The target is a DUF4325 domain-containing protein from Alphaproteobacteria, and the sequence used here may be just one domain of it. The binder was an antibody Fv, a pair of heavy and light variable domains, directed at a site that spans loops, helices and strands.

Target sequence: MTEAIRISIAEDFSAYPIGRDETDSVESNGKKFRVEFLAPALEQAKADGTQVIVSFEGVESFGSSFLEEAFGGLVRKEGWKSSDLKKFMKIDYDWPGYARFERRLWKHVESAKPDN

Starting design: VH: DVQLQESGPSLVKPSQTLSLTCSVTGDSVSSGSWSWIRKFPGNRLEYMGYVTSTGITFYNPSLKSRISITRDTSKNQYYLDLNSVTTEDTATYYCANRSLDYWGQGTLVTVSA VL: DIVLTQSPATLSVTPGNSVSLSCRASQSVDDLLHWYQQKSHESPRLLIKYASERESGIPSRFRGRGRGTRFRLSINSVETEDFGMYFCQQDETPIATFGGGTKLEIK

Antibody residues carry the prefix H: or L:, and residues without a prefix belong to the target. Numbering is sequential along each chain and follows no antibody scheme.

The middle of the site is a largely nonpolar stretch running from Trp95 through Pro96, Gly97 and Tyr98 to Ala99. Around it lie an acidic group (Glu11, Glu57, Glu60, Asp92 and Asp94) and a basic pair on a helix (Arg100 and Arg103). Each candidate was made from the best design so far, called the working design, and compared with it. All structures and effects on binding described here come from computation, with nothing measured in a lab.

## Candidate 1: L:Asp91Asn

L:Asp91Asn, in CDR-L3, ranked far worse than the starting design. The aspartate had rested against Pro96 and made a backbone hydrogen bond to Trp95. With asparagine, the antibody could not be placed reliably on the target. The two side chains are similar in size and differ in charge, but there were no dependable new contacts to explain the drop.

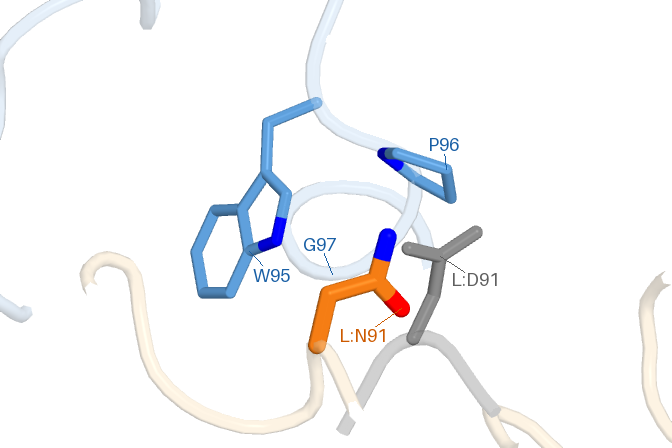
L:Asp91Asn, with the old side chain in gray, the new one in orange, and target residues Trp95, Pro96 and Gly97 in blue. In every panel, a dashed line is a polar contact in that particular model; a bond that most other predictions lack is treated as absent in the text.

## Candidate 2: L:Asp91Val

L:Asp91Val was predicted to weaken binding greatly, so the starting design stayed. Valine still lay against Pro96, but its neighbours rearranged. L:Thr93 lost its backbone hydrogen bond to Trp95, L:Leu32 traded Gly97 for Arg100, and L:Tyr50 gained a hydrogen bond to the Pro96 backbone. This suggests that the light chain settled into a less favorable position.

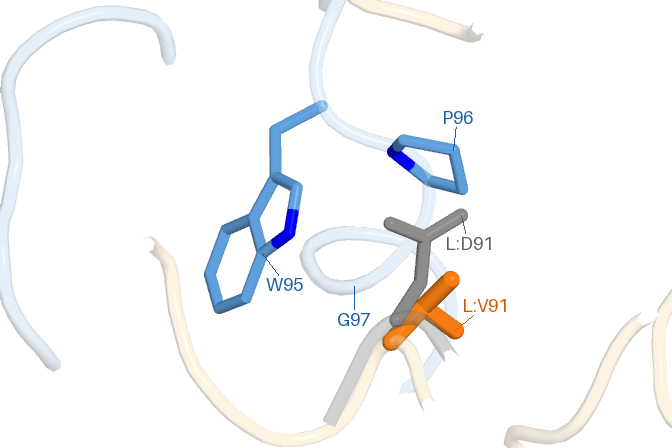
L:Asp91Val beside the target's Trp95, Pro96 and Gly97.

## Candidate 3: H:Gly32Arg

H:Gly32Arg, in CDR-H1, ranked better and became the working design. Glycine, which has no side chain, had only grazed Asp94. Arginine lay against that residue and formed salt bridges with both it and Asp92. Its long reach and broad, positively charged tip probably suit two acids this close together.

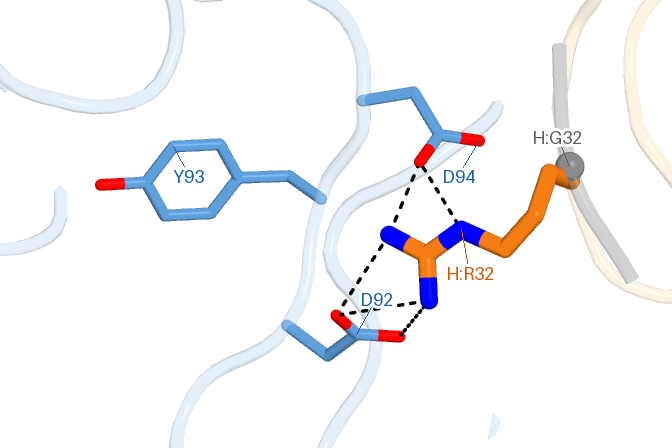
H:Gly32Arg with target residues Asp92, Tyr93 and Asp94.

## Candidate 4: H:Tyr50Arg and L:Glu92Arg

Together, H:Tyr50Arg in CDR-H2 and L:Glu92Arg in CDR-L3 ranked far worse, and neither was kept. The tyrosine had made only marginal contact with Glu57 and Trp95, while the glutamate held Arg100 through a salt bridge and a backbone hydrogen bond. The candidate gave no trustworthy complex. Placing a positive charge opposite Arg100 is a plausible cause, although the two changes were never tested separately.

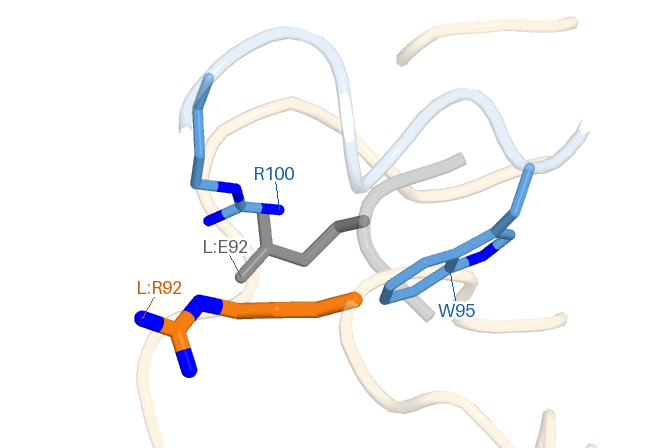
L:Glu92Arg near the target's Trp95 and Arg100.

## Candidate 5: L:Tyr50Glu

L:Tyr50Glu, in CDR-L2, was predicted to weaken binding sharply and was dropped. The tyrosine had covered Pro96 and Ala99, whereas glutamate found no lasting partner. L:Asp31 also lost its salt bridge to Arg103, and L:Leu32 came away from Gly97. New contacts from H:Ser33 and H:Thr52 to Glu57 evidently did not compensate. A charged group is probably a poor substitute for a ring on this nonpolar patch.

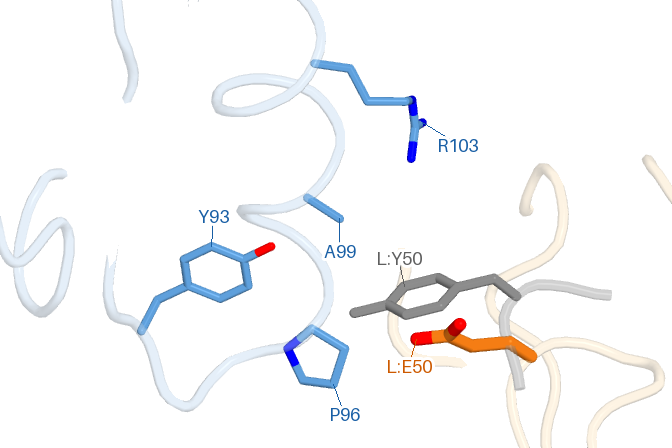
L:Tyr50Glu with target residues Tyr93, Pro96, Ala99 and Arg103.

## Candidate 6: L:Leu32Ser

The CDR-L1 change L:Leu32Ser ranked far worse than the working design. Leucine had sat against Gly97, and the serine version had no dependable docking position. Glycine leaves the target's backbone exposed, and a small polar side chain may be unable to cover it as leucine did.

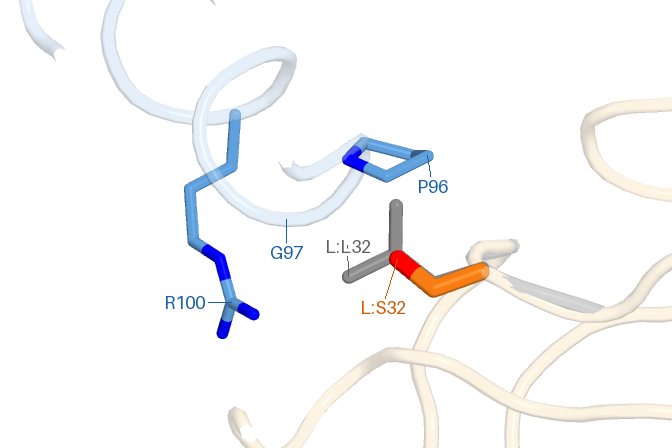
L:Leu32Ser laid onto the earlier design's pose, near the target's Pro96, Gly97 and Arg100.

## Candidate 7: H:Arg32Trp

H:Arg32Trp was predicted to weaken binding, so the arginine stayed. Both salt bridges, to Asp92 and Asp94, disappeared, and tryptophan merely brushed Asp94. With glycine and tryptophan both ranking below arginine, this position appears to reward positive charge more than bulk.

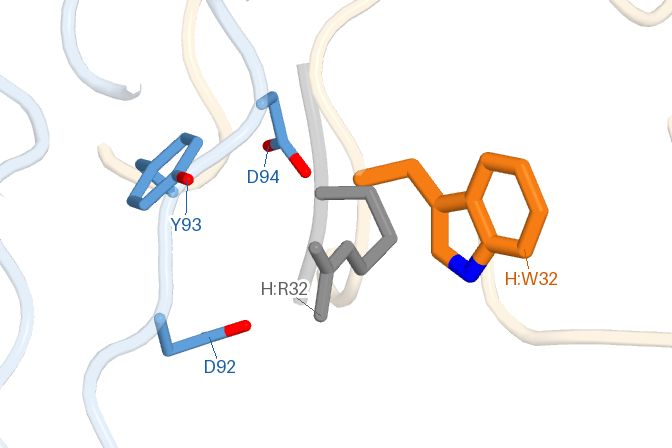
H:Arg32Trp beside the target's Asp92, Tyr93 and Asp94.

## Candidate 8: H:Arg32Ser and L:Leu32Phe

Combining H:Arg32Ser with L:Leu32Phe ranked far worse, and the pair was discarded. It replaced both the arginine that bridged Asp92 and Asp94 and the leucine that covered Gly97, and no reliable complex emerged. This candidate alone could not show how much each change cost.

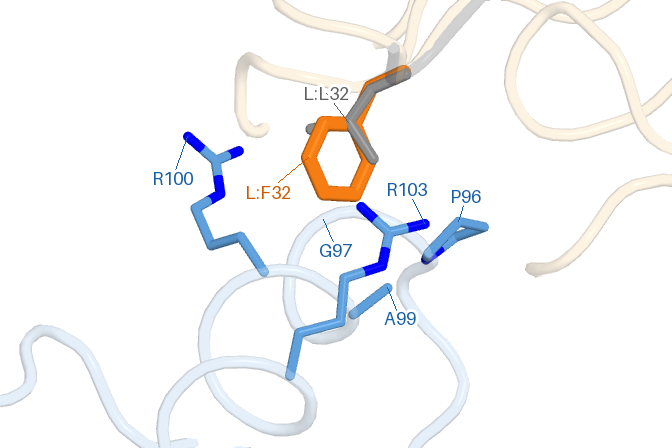
L:Leu32Phe laid onto the earlier design's pose, with target residues Pro96, Gly97, Ala99, Arg100 and Arg103.

## Candidate 9: L:Tyr50Trp

L:Tyr50Trp ranked worse, leaving tyrosine in place. Tryptophan kept the contact with Ala99 but lost the one with Pro96. The penalty was smaller than for glutamate, which had lost both. An aromatic ring therefore seems useful here, with tyrosine's shape the better fit.

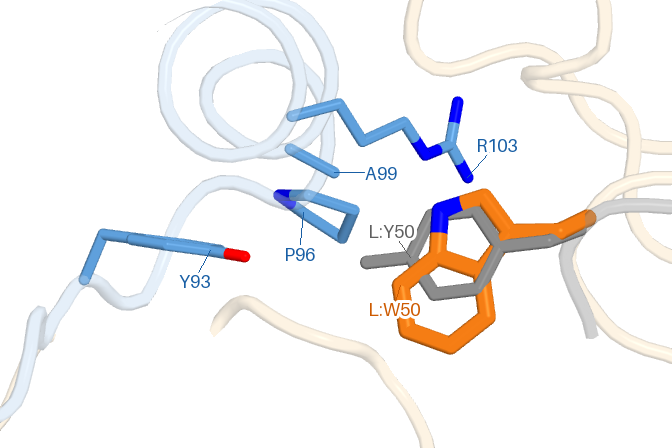
L:Tyr50Trp near the target's Tyr93, Pro96, Ala99 and Arg103.

## Candidate 10: L:Pro94Phe

L:Pro94Phe, in CDR-L3, was predicted to strengthen binding and joined H:Gly32Arg in the working design. Proline had touched only Trp95, while phenylalanine also reached Tyr98 and Glu60. Elsewhere, H:Ser33 and H:Thr52 picked up Glu57 and L:Tyr50 formed a hydrogen bond to the Pro96 backbone, although L:Asp91 lost its backbone bond to Trp95. The likeliest benefit was the larger ring fitting against the target's aromatic side chains.

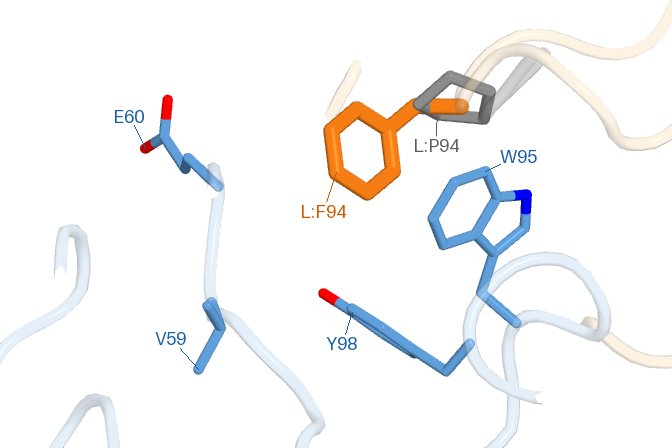
L:Pro94Phe with target residues Val59, Glu60, Trp95 and Tyr98.

## Candidate 11: L:Leu32Phe

On its own, L:Leu32Phe ranked far worse than the new working design. Where leucine had fitted against Gly97, phenylalanine left the antibody's placement uncertain, even with H:Arg32 present. Since serine had also fared badly, the space may call for a nonpolar side chain of about leucine's size and shape.

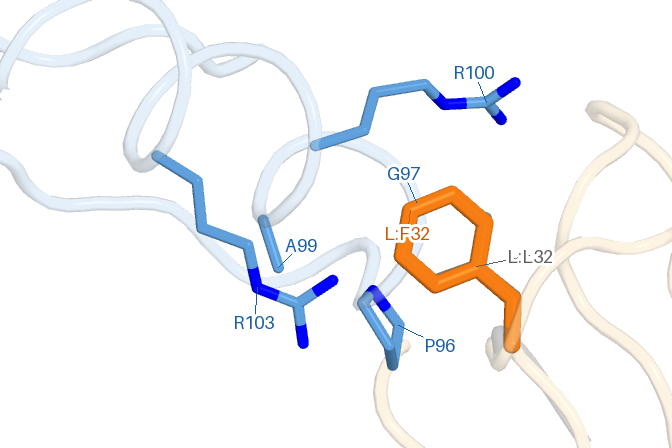
L:Leu32Phe overlaid on the earlier design's pose, beside the target's Pro96, Gly97, Ala99, Arg100 and Arg103.

## Candidate 12: L:Asp31Pro

Much weaker binding was predicted for L:Asp31Pro, in CDR-L1, and it was set aside. The aspartate's salt bridge with Arg103 gave way to a glancing contact. L:Tyr50 lost its hydrogen bond to the Pro96 backbone, while L:Asp91 regained its backbone bond to Trp95. The missing charge pair is a likely cause, and proline may also have constrained the loop.

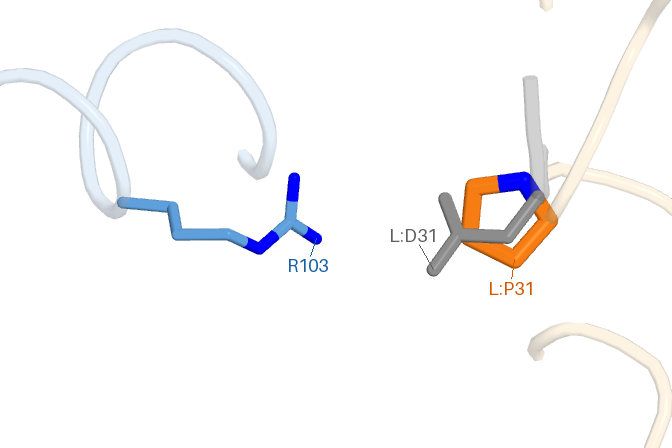
L:Asp31Pro and the target's Arg103.

## Candidate 13: L:Asp91Trp

L:Asp91Trp ranked about the same as the working design and was not adopted. Aspartate had been touching Pro96, and tryptophan lay against both Pro96 and Trp95. H:Ser99 and L:His34 also met Pro96, but H:Ser33 and H:Thr52 let go of Glu57, and H:Thr54 left Glu11. These gains and losses may have cancelled out.

A negative charge was thus not essential here, at least with L:Phe94 present. Tryptophan may offer extra packing that asparagine and valine could not, though those were tested in an earlier design.

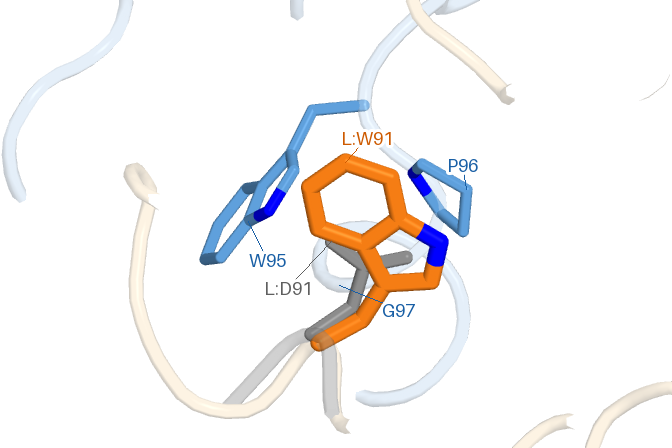
L:Asp91Trp with target residues Trp95, Pro96 and Gly97.

## Candidate 14: H:Ser33Trp

H:Ser33Trp, in CDR-H1, was predicted to weaken binding severely, so serine remained. It had nestled against Asp94, forming hydrogen bonds through both side chain and backbone, and had also bonded to Glu57. No convincing complex was found with tryptophan. Such a large ring probably cannot fit this close polar contact or replace the hydroxyl's bonds.

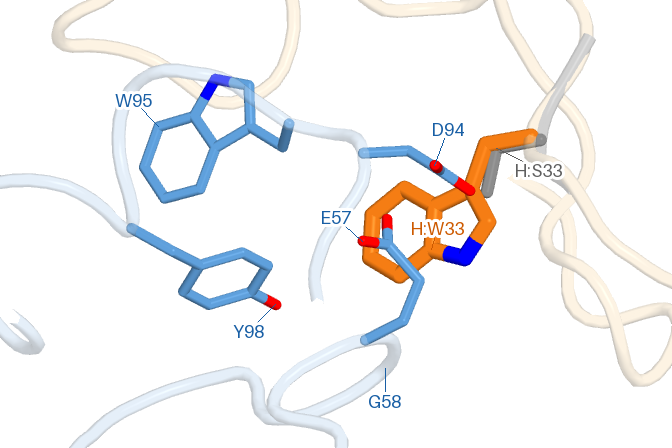
H:Ser33Trp laid onto the earlier design's pose, near the target's Glu57, Gly58, Asp94, Trp95 and Tyr98.

## Candidate 15: H:Ile56Lys and H:Phe58Lys

The CDR-H2 pair H:Ile56Lys and H:Phe58Lys ranked better, and both entered the working design. Isoleucine had scarcely reached Gly58, and phenylalanine had only skimmed Glu60. Now H:Lys56 formed a salt bridge with Glu11, and H:Lys58 formed one with Glu60. L:Asp91 gained a hydrogen bond to Trp95 and a backbone bond to Arg100, while H:Thr52 left Glu57. Matching the acidic surface probably helped, but neither lysine can be credited alone.

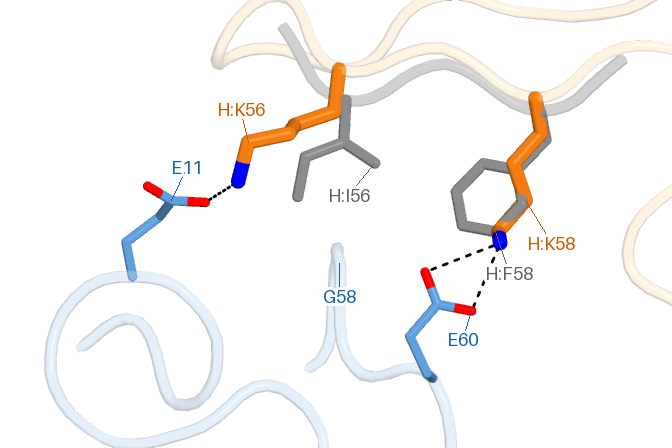
H:Ile56Lys and H:Phe58Lys with target residues Glu11, Gly58 and Glu60.

## Candidate 16: L:Thr93Asn

L:Thr93Asn, in CDR-L3, left predicted binding essentially unchanged, and threonine was retained. Both residues made only faint contact with Trp95, so exchanging one small polar side chain for another apparently had little to disturb.

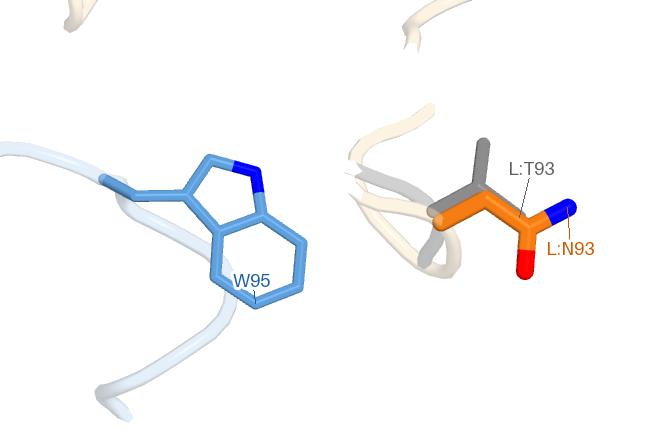
L:Thr93Asn beside the target's Trp95.

## The resulting design

The best design overall was candidate 15, which carried H:Gly32Arg, H:Ile56Lys, H:Phe58Lys and L:Pro94Phe. It ranked far better than the start, and its interface was predicted with confidence.

Final design: VH: DVQLQESGPSLVKPSQTLSLTCSVTGDSVSSRSWSWIRKFPGNRLEYMGYVTSTGKTKYNPSLKSRISITRDTSKNQYYLDLNSVTTEDTATYYCANRSLDYWGQGTLVTVSA VL: DIVLTQSPATLSVTPGNSVSLSCRASQSVDDLLHWYQQKSHESPRLLIKYASERESGIPSRFRGRGRGTRFRLSINSVETEDFGMYFCQQDETFIATFGGGTKLEIK

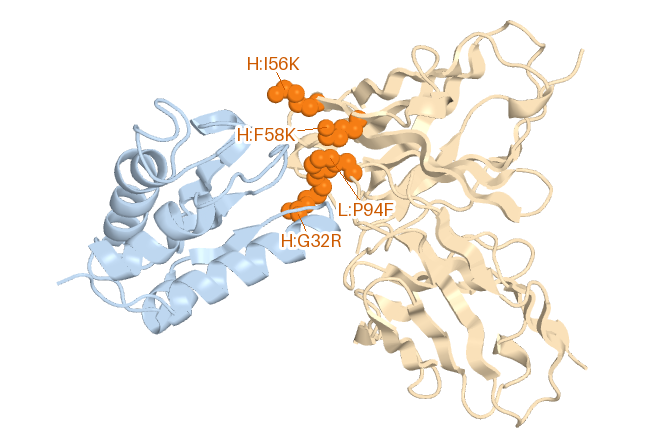
The whole final complex, with the target in pale blue, the antibody in pale orange, and side chains that differ from the start as orange spheres.

The predictions favor a binder that fits closely over the target's nonpolar middle. That means phenylalanine at L:94 against Trp95 and Tyr98, tyrosine at L:50 over Pro96 and Ala99, and leucine at L:32 against Gly97. H:Arg98 and H:Ser99 in CDR-H3 also touched this region, though neither was varied. At L:91, aspartate and tryptophan ranked alike.

Around that middle, the predictions favor complementary charges. The heavy chain did best with arginine at H:32 for Asp92 and Asp94, despite the target's Arg6 nearby, and with lysines at H:56 and H:58 for Glu11 and Glu60. A small hydrogen-bonding serine at H:33 suited Asp94. On the light chain, the acids L:Asp31 and L:Glu92 paired with Arg103 and Arg100 respectively.

The same predictions argue against removing or reversing those charges, putting a bulky ring at H:33 or L:32, shrinking L:32 to serine, replacing L:Tyr50 with glutamate or tryptophan, or using asparagine or valine at L:91. The gains came where a residue with little contact gave way to one that could reach a chemically suitable partner on the target.